A minibinder against an ester cyclase

The target was an ester cyclase from the Terrabacteria group, possibly a single domain of it: MSEQEDENTAIVRRWIETFNNPYTPQAEVDVLAPDYVAHAPGRPGPLDLEAWTQFTAAFVEAFPDLRLTVEEIFSNGDMVAARVAFRGTHRGEFQGIPPTDKQVAFSSIEIDRMVDGKVQEHWFEMDLLSLMGQLGAIPEPEHSEEASPT

The starting binder was a 63-residue miniprotein: MFEVPDLTGKSFEEKKKIVKEYKKIYKEMRKKGDPNLKEFRKVLMTLTYEAYKNAGGNIFYFD

The predicted pose of the binder on its target:
């Protein structure tokens, strides 16, 4: 990897780590580009800086002990890809679900486009089906294989 | 030089209105390449977080 690719990877890893301390928007502000946009699961369009801050506030307040662990991270050119494990306890309202006190574990994958050492564009997907199932908001998948009964 | 407005005692609707005003200012500053953009961005993010942290997490807009 180039020196710039190594630096980009370190920047994204550091950005992900800002969520593991008591979250403040100030911890994030220097990592994000002025015209930053995010593409989040379950949203019809991109999130600008204000909408991203709304999204983040909802998540961190619902799971105040949220812990993010980078499982895989690599870059190619100006793109950084990461697989991230999330753990936390559901202690605040989330998507209309009152606090359940359930512990959750789920994962996400993101791609970040880097410009001048800042995150310019962030695409992420997370395992919302697993999260909502763990919260009791939807049925969890059943084993669908039919060969076992006999 | 920019300060986060004090939201003490404001209703959620009042807080949202203030956030919308600051977002409008930020967009205009970005278009102009205003030299204070970075500092105002910090204000906008802080204001938005403070306005929405107690709103119950209703951030998905599926229609």
């Amino acid at each position: 990897m180039s020196e710039q690719e190594d630096e980009n990877t370190a920047i994204v890893r550091r950005w992900i780590e800002t969520f593991n301390n008591p979250y403040t928007p100030q911890a994030e502000v220097d990592v994000l580009a002025p015209d930053y946009v995010a593409h989040a699961p379950g949203r019809p369009g991109p999130l600008d800086l204000e909408a991203w801050t709304q999204f983040t506030a909802a998540f961190v307040e619902a799971f105040p002990d949220l812990r993010l662990t980078v499982e895989e991270i690599f870059s190619n050119g100006d793109m950084v890809a990461a697989r991230v494990a999330f753990r936390g306890t559901h202690r605040g309202e989330f998507q209309g679900i009152p606090p359940t006190d359930k512990q959750v574990a789920f994962s996400s994958i993101e791609i970040d486009r880097m410009v001048d050492g800042k995150v310019q564009e962030h695409w992420f997907e997370m395992d919302l089906l697993s999260l909502m199932g763990q919260l009791g908001a939807i049925p969890e998948p059943e084993h669908s294989e039919e060969a076992s009964p006999t | 030089m920019f300060e986060v407005p004090d939201l003490t005692g404001k209703s959620f609707e009042e807080k949202k209105k203030i956030v919308k005003e600051y977002k409008k200012i930020y967009k205009e500053m970005r278009k102009k390449g205003d030299p204070n953009l970075k500092e105002f961005r910090k204000v906008l993010m802080t204001l938005t977080y403070e306005a929405y942290k107690n709103a119950g997490g209703n951030i998905f807009y599926f229609d």

Nothing here was measured: every structure and every outcome is a prediction.

The site had two parts. The binder's two helices lay against a largely helical face of the target, where the nonpolar P25, V29 and L49 sat among the acidic D30, D48, E50 and E61. The binder's C-terminal tail reached toward target G42, R43, F55 and Q95. Each step made one or more swaps in the parent sequence, meaning the best design up to that point.

Step 1. M45P was predicted to be strongly deleterious. In the binder's second helix, M45 had packed against target P25, V29 and L49, and the variant could not be placed reliably. Proline probably both shortened the reach into this patch and disturbed the helix, since it lacks a backbone NH.

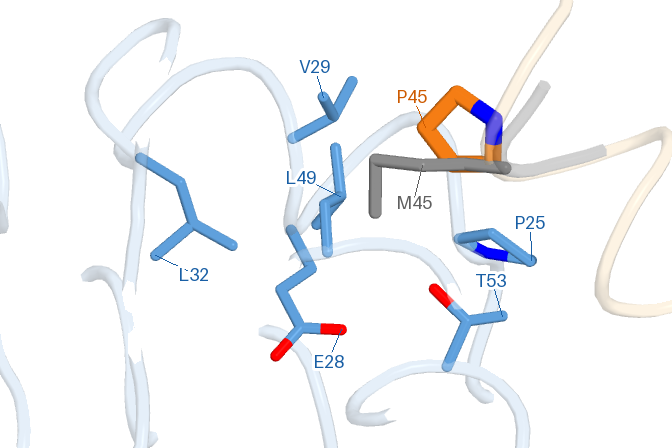
Binder swap M45P near target P25, V29 and L49, with the old side chain gray, the new one orange and target residues blue. The close-ups each come from a single predicted structure, whose polar contacts are dashed; the text follows the consensus of the predictions, so the two can differ.

Step 2. L37Y, T46S and Y49L together were computed to be highly unfavorable. In the second helix, L37 had grazed target P34, and T46 had hydrogen-bonded to Q26. Y49 had lain against target Y23, P25 and A57 while hydrogen-bonding to E61, a double role that leucine cannot fill. That loss is a plausible cause, but no dependable complex emerged and the swaps were not separated.

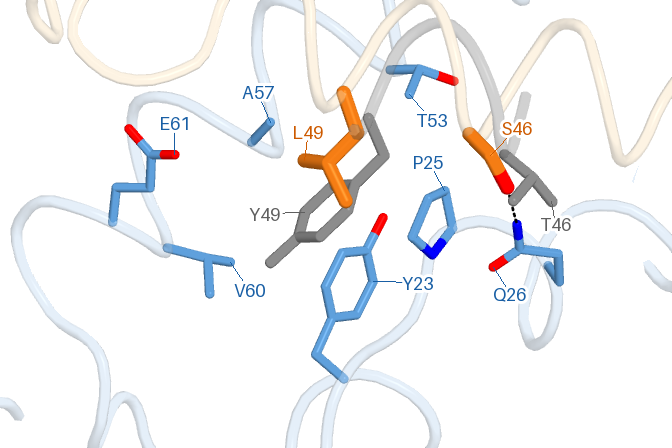
Y49L and T46S beside target Y23, P25, Q26, A57 and E61.

Step 3. The combination of L37D, R41M and K53H was predicted to be severely damaging. Binder R41, also in the second helix, had hydrogen-bonded to the backbone of target V29, L32 and A33, which methionine's side chain cannot do. Histidine shortened the side chain that met target E61, and aspartate put a charge near P34. Any of these might explain why the binding mode became uncertain.

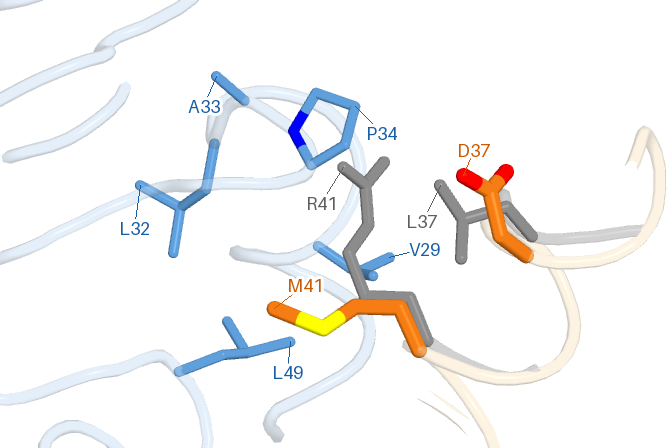
R41M and L37D, laid onto the earlier pose, near target V29, L32, A33 and P34.

Step 4. In the tail, F60N was predicted to be deleterious. The binder's ring had rested on target G42, F55 and Q95, and without it no clear pose was found. A small polar amide was probably a poor substitute for a broad nonpolar surface.

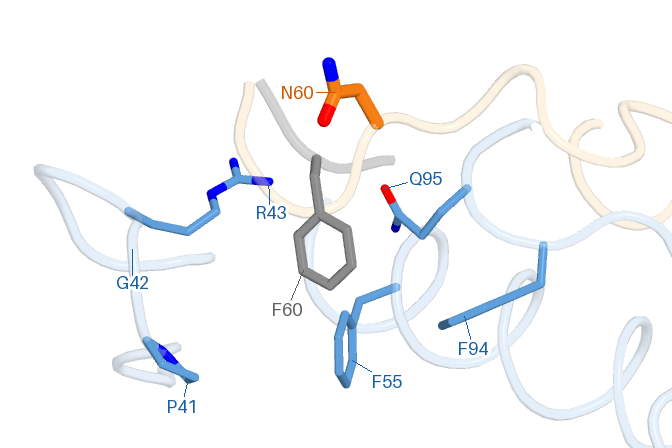
F60N with target G42, F55, F94 and Q95.

Step 5. L37G, R41P and Y52F, made at once, were computed to be very unfavorable. Phenylalanine removed the hydroxyl from binder Y52, which had hydrogen-bonded to target Q54, and proline removed the arginine's hydrogen bonds. Glycine and proline also tend to destabilize helices, so the second helix itself may have suffered. The model offered no trustworthy complex to settle the matter.

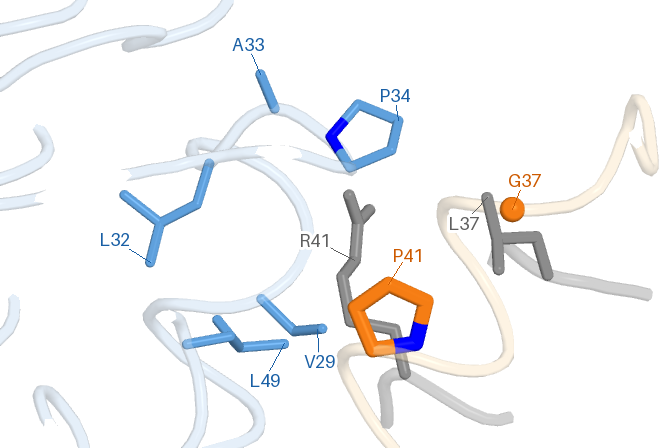
R41P and L37G, superimposed on the earlier pose, near target V29, P34 and L49.

Step 6. I18L was predicted to be beneficial and entered the parent sequence. Neither side chain at this first-helix position kept in touch with the target. Elsewhere, binder R30 gained a hydrogen bond to the backbone of target P34, and the backbone of binder G57 gained one to E93, while R41 stopped packing on P34. Leucine may have suited the helix better, but local contacts did not explain the gain.

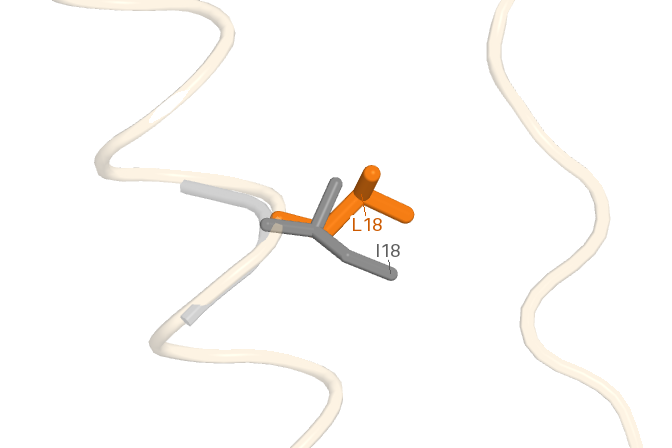
I18L, with no target residue close enough to draw.

Step 7. N54Q was predicted to be neutral and was not kept. Just beyond the second helix, the asparagine had only brushed target E61, and the glutamine made no lasting contact. Binder I59 picked up packing on target L128, while binder Y52 lost its hydrogen bond to target Q54. These and other small shifts apparently balanced out.

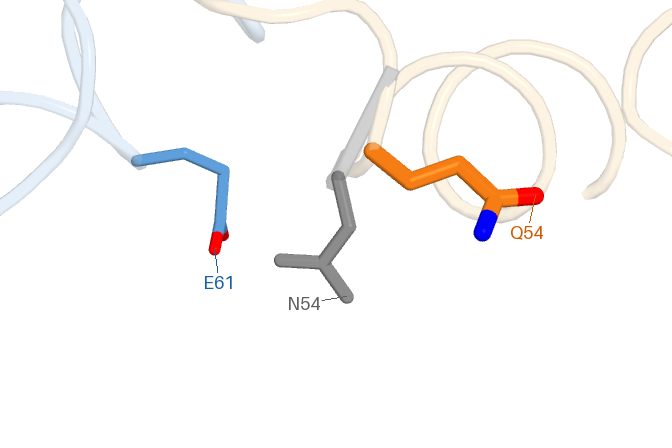
N54Q near target E61.

Step 8. Y52K, N58Y and Y61W were jointly predicted to be strongly damaging. Binder Y52 had engaged target Q54, N58 had touched Q95 and hydrogen-bonded to the backbone of G96, and Y61 had lain against G42 and R43. The variant had no well-defined pose. Larger rings may have crowded the tail, or lysine may have replaced Y52 poorly.

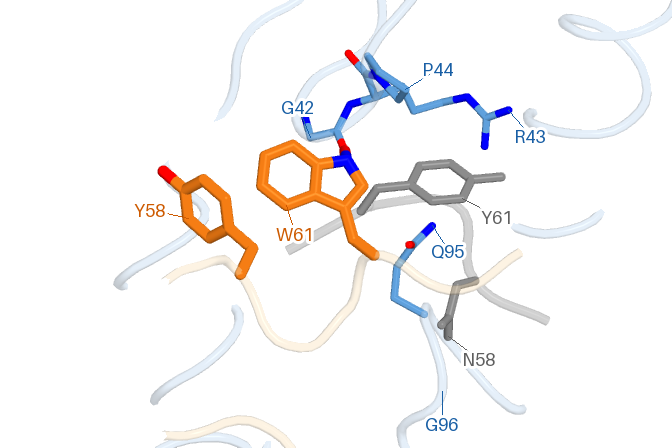
Y61W and N58Y by target G42, R43, Q95 and G96.

Step 9. Y61N was predicted to be tolerated, with no gain, so the parent sequence stood. The binder's tyrosine had packed on target R43 and shared a backbone hydrogen bond with G42, whereas asparagine held no steady contact. Those interactions therefore seemed dispensable.

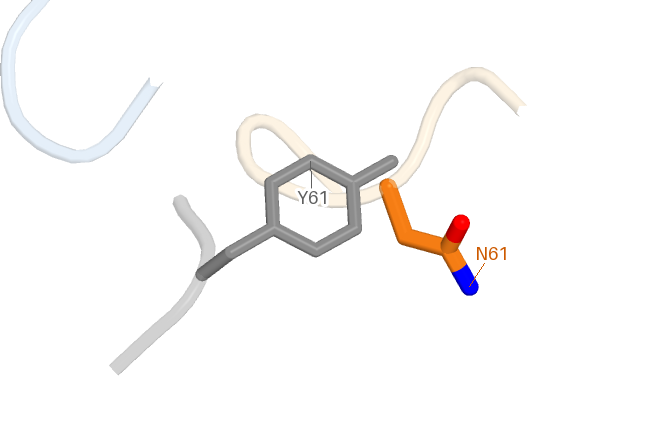
Y61N, with the old binder laid onto the new pose and no target residue near enough to show.

Step 10. The swaps T48L, G56H and I59Y were computed to be markedly unfavorable. In the second helix, T48 had sat against target E50, T53 and Q54. In the tail, G56 had skimmed E93, and I59 had nestled among target F55, A58, F59 and F94. Every replacement was larger, so crowding could explain the lack of a convincing complex, though no single swap can be blamed.

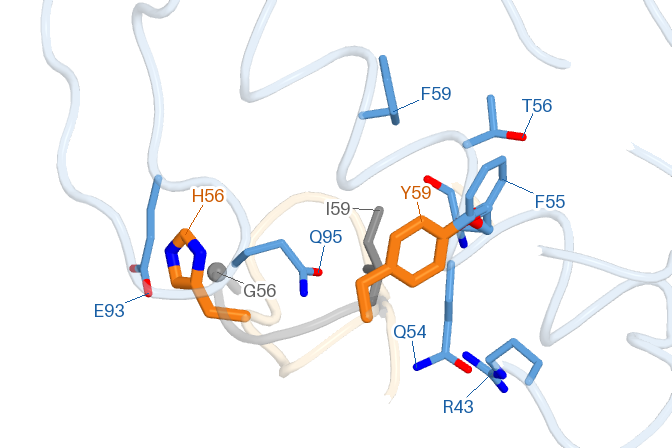
I59Y and G56H among target R43, F55, F59, E93 and Q95.

Step 11. F60D was predicted to be deleterious. In the parent sequence, the ring packed on target P41, F55, F94, Q95 and L128. Aspartate kept none of this and made only a backbone hydrogen bond to target Q54, while binder Y49 and K53 lost hold of E61. A charge apparently suited this nonpolar patch poorly, with effects reaching the second helix.

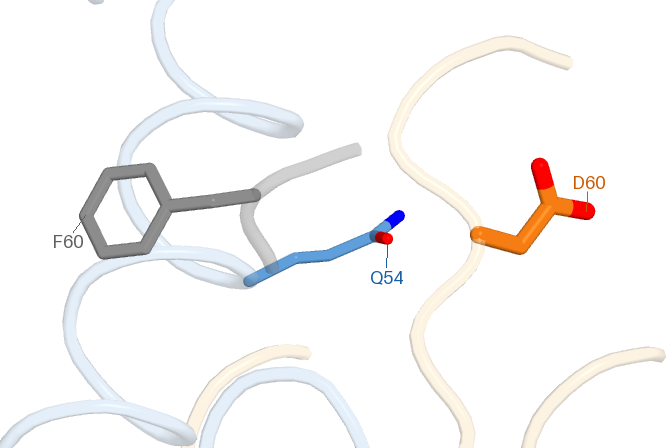
F60D near target Q54, with the old binder laid onto the new pose.

Step 12. Y61D was computed to be unfavorable. The binder's aspartate gave up target G42 and R43 and scarcely reached Q95, forming no salt bridge with the arginine. Because asparagine had been tolerated despite losing the same contacts, the negative charge was a likelier culprit than the missing ring.

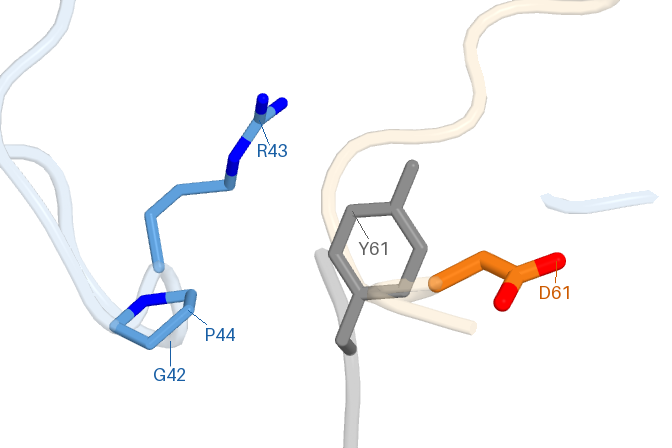
Y61D beside target G42, R43 and P44.

Step 13. K53W was predicted to be highly damaging. Late in the binder's second helix, the lysine had lain against target E61, and with tryptophan the docking became unreliable. A flexible, positive side chain probably suited this acidic neighbor better than a bulky ring.

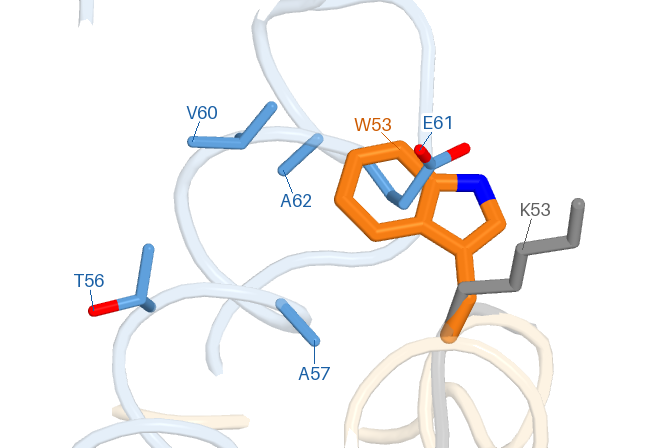
K53W, laid onto the earlier pose, near target A57, V60 and E61.

Step 14. E28K, R41Q and T48V together were predicted to be advantageous, and all were carried forward. Binder position 28, in the first helix, stayed clear of the target, although lysine may have complemented its acidic surface from a distance. Q41 kept packing on target L49 but gave up the arginine's backbone hydrogen bonds and its salt bridge to D30. V48, shaped like threonine but nonpolar, still met target E50, T53 and Q54. Binder Y26 gained packing on P34, and Y52 lost its hydrogen bond. The credit could not be divided, but arginine at 41 evidently was not essential.

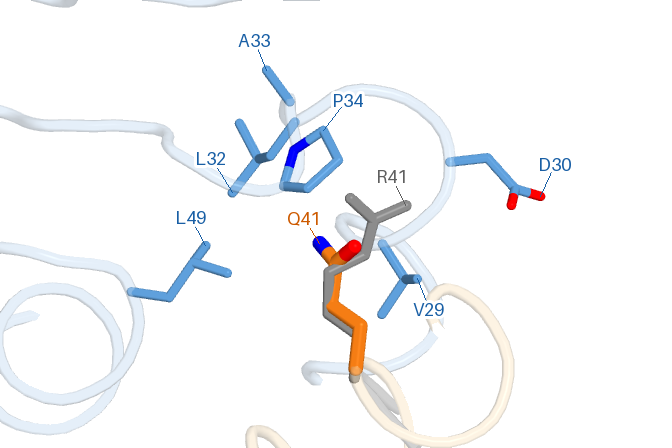
R41Q with target V29, D30, L32 and L49.

Step 15. F60M was predicted to be deleterious. The binder's phenylalanine had covered target P41, F55, F59, F94, Q95 and L128, whereas methionine only grazed R43 and Q95. Binder I59 and Y61 also lost their backbone hydrogen bonds to R43 and G42. Being nonpolar was apparently not enough, and the flat, rigid ring probably held the tail in place.

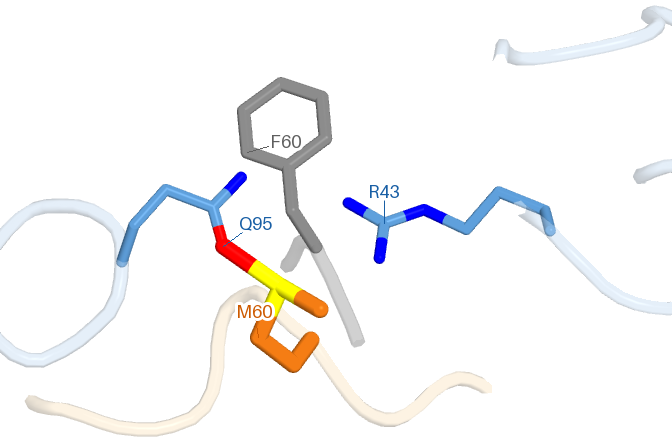
F60M near target R43 and Q95, with the old binder laid onto the new pose.

Step 16. L44F was computed to be favorable and was adopted. The leucine, in the binder's second helix, had made no stable contact, but phenylalanine reached target E50, while binder V48 slipped off Q54. The larger ring may have helped by covering the nonpolar stem of the glutamate.

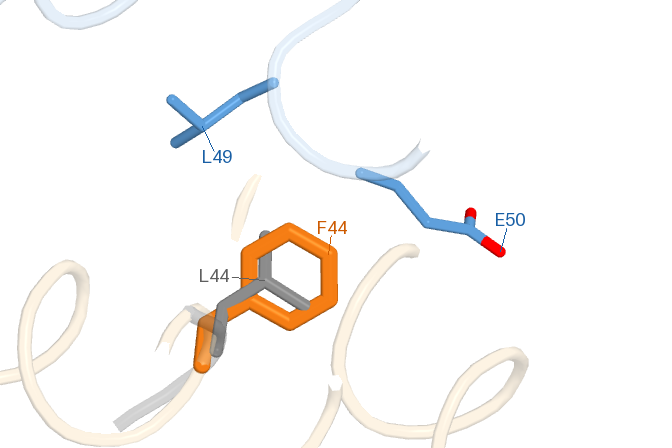
L44F next to target L49 and E50.

The best design carried I18L, E28K, R41Q, L44F and T48V. It was predicted to be far better than the start, with a confidently modelled interface.

Its sequence was: MFEVPDLTGKSFEEKKKLVKEYKKIYKKMRKKGDPNLKEFQKVFMTLVYEAYKNAGGNIFYFD

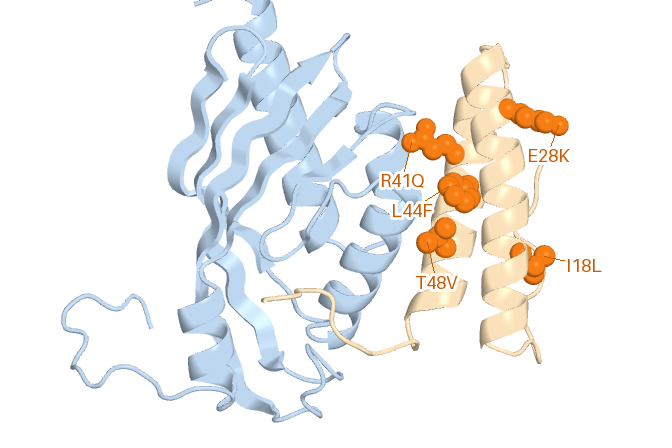
The final complex, with the target pale blue, the binder pale orange and the changed side chains as orange spheres.

So what does this target want? The predictions favor phenylalanine at binder position 60, against target F55, F94 and L128, since asparagine, aspartate and methionine all fared worse. In the second helix they favor nonpolar M45 over target P25, V29 and L49, flexible K53 beside E61, and an aromatic ring at 44 against E50. Away from the interface, they prefer leucine at 18.

Binder Y49 and I59 also carried the modelled interface, though they were changed only in groups, and K28, Q41 and V48 were supported only as a set. Binder K23 and K38 formed salt bridges with the target's acids but were never varied. The predictions argue against proline in the second helix, tryptophan at 53, aspartate at 60 or 61 and, more tentatively, several bulky swaps at once in and around the tail.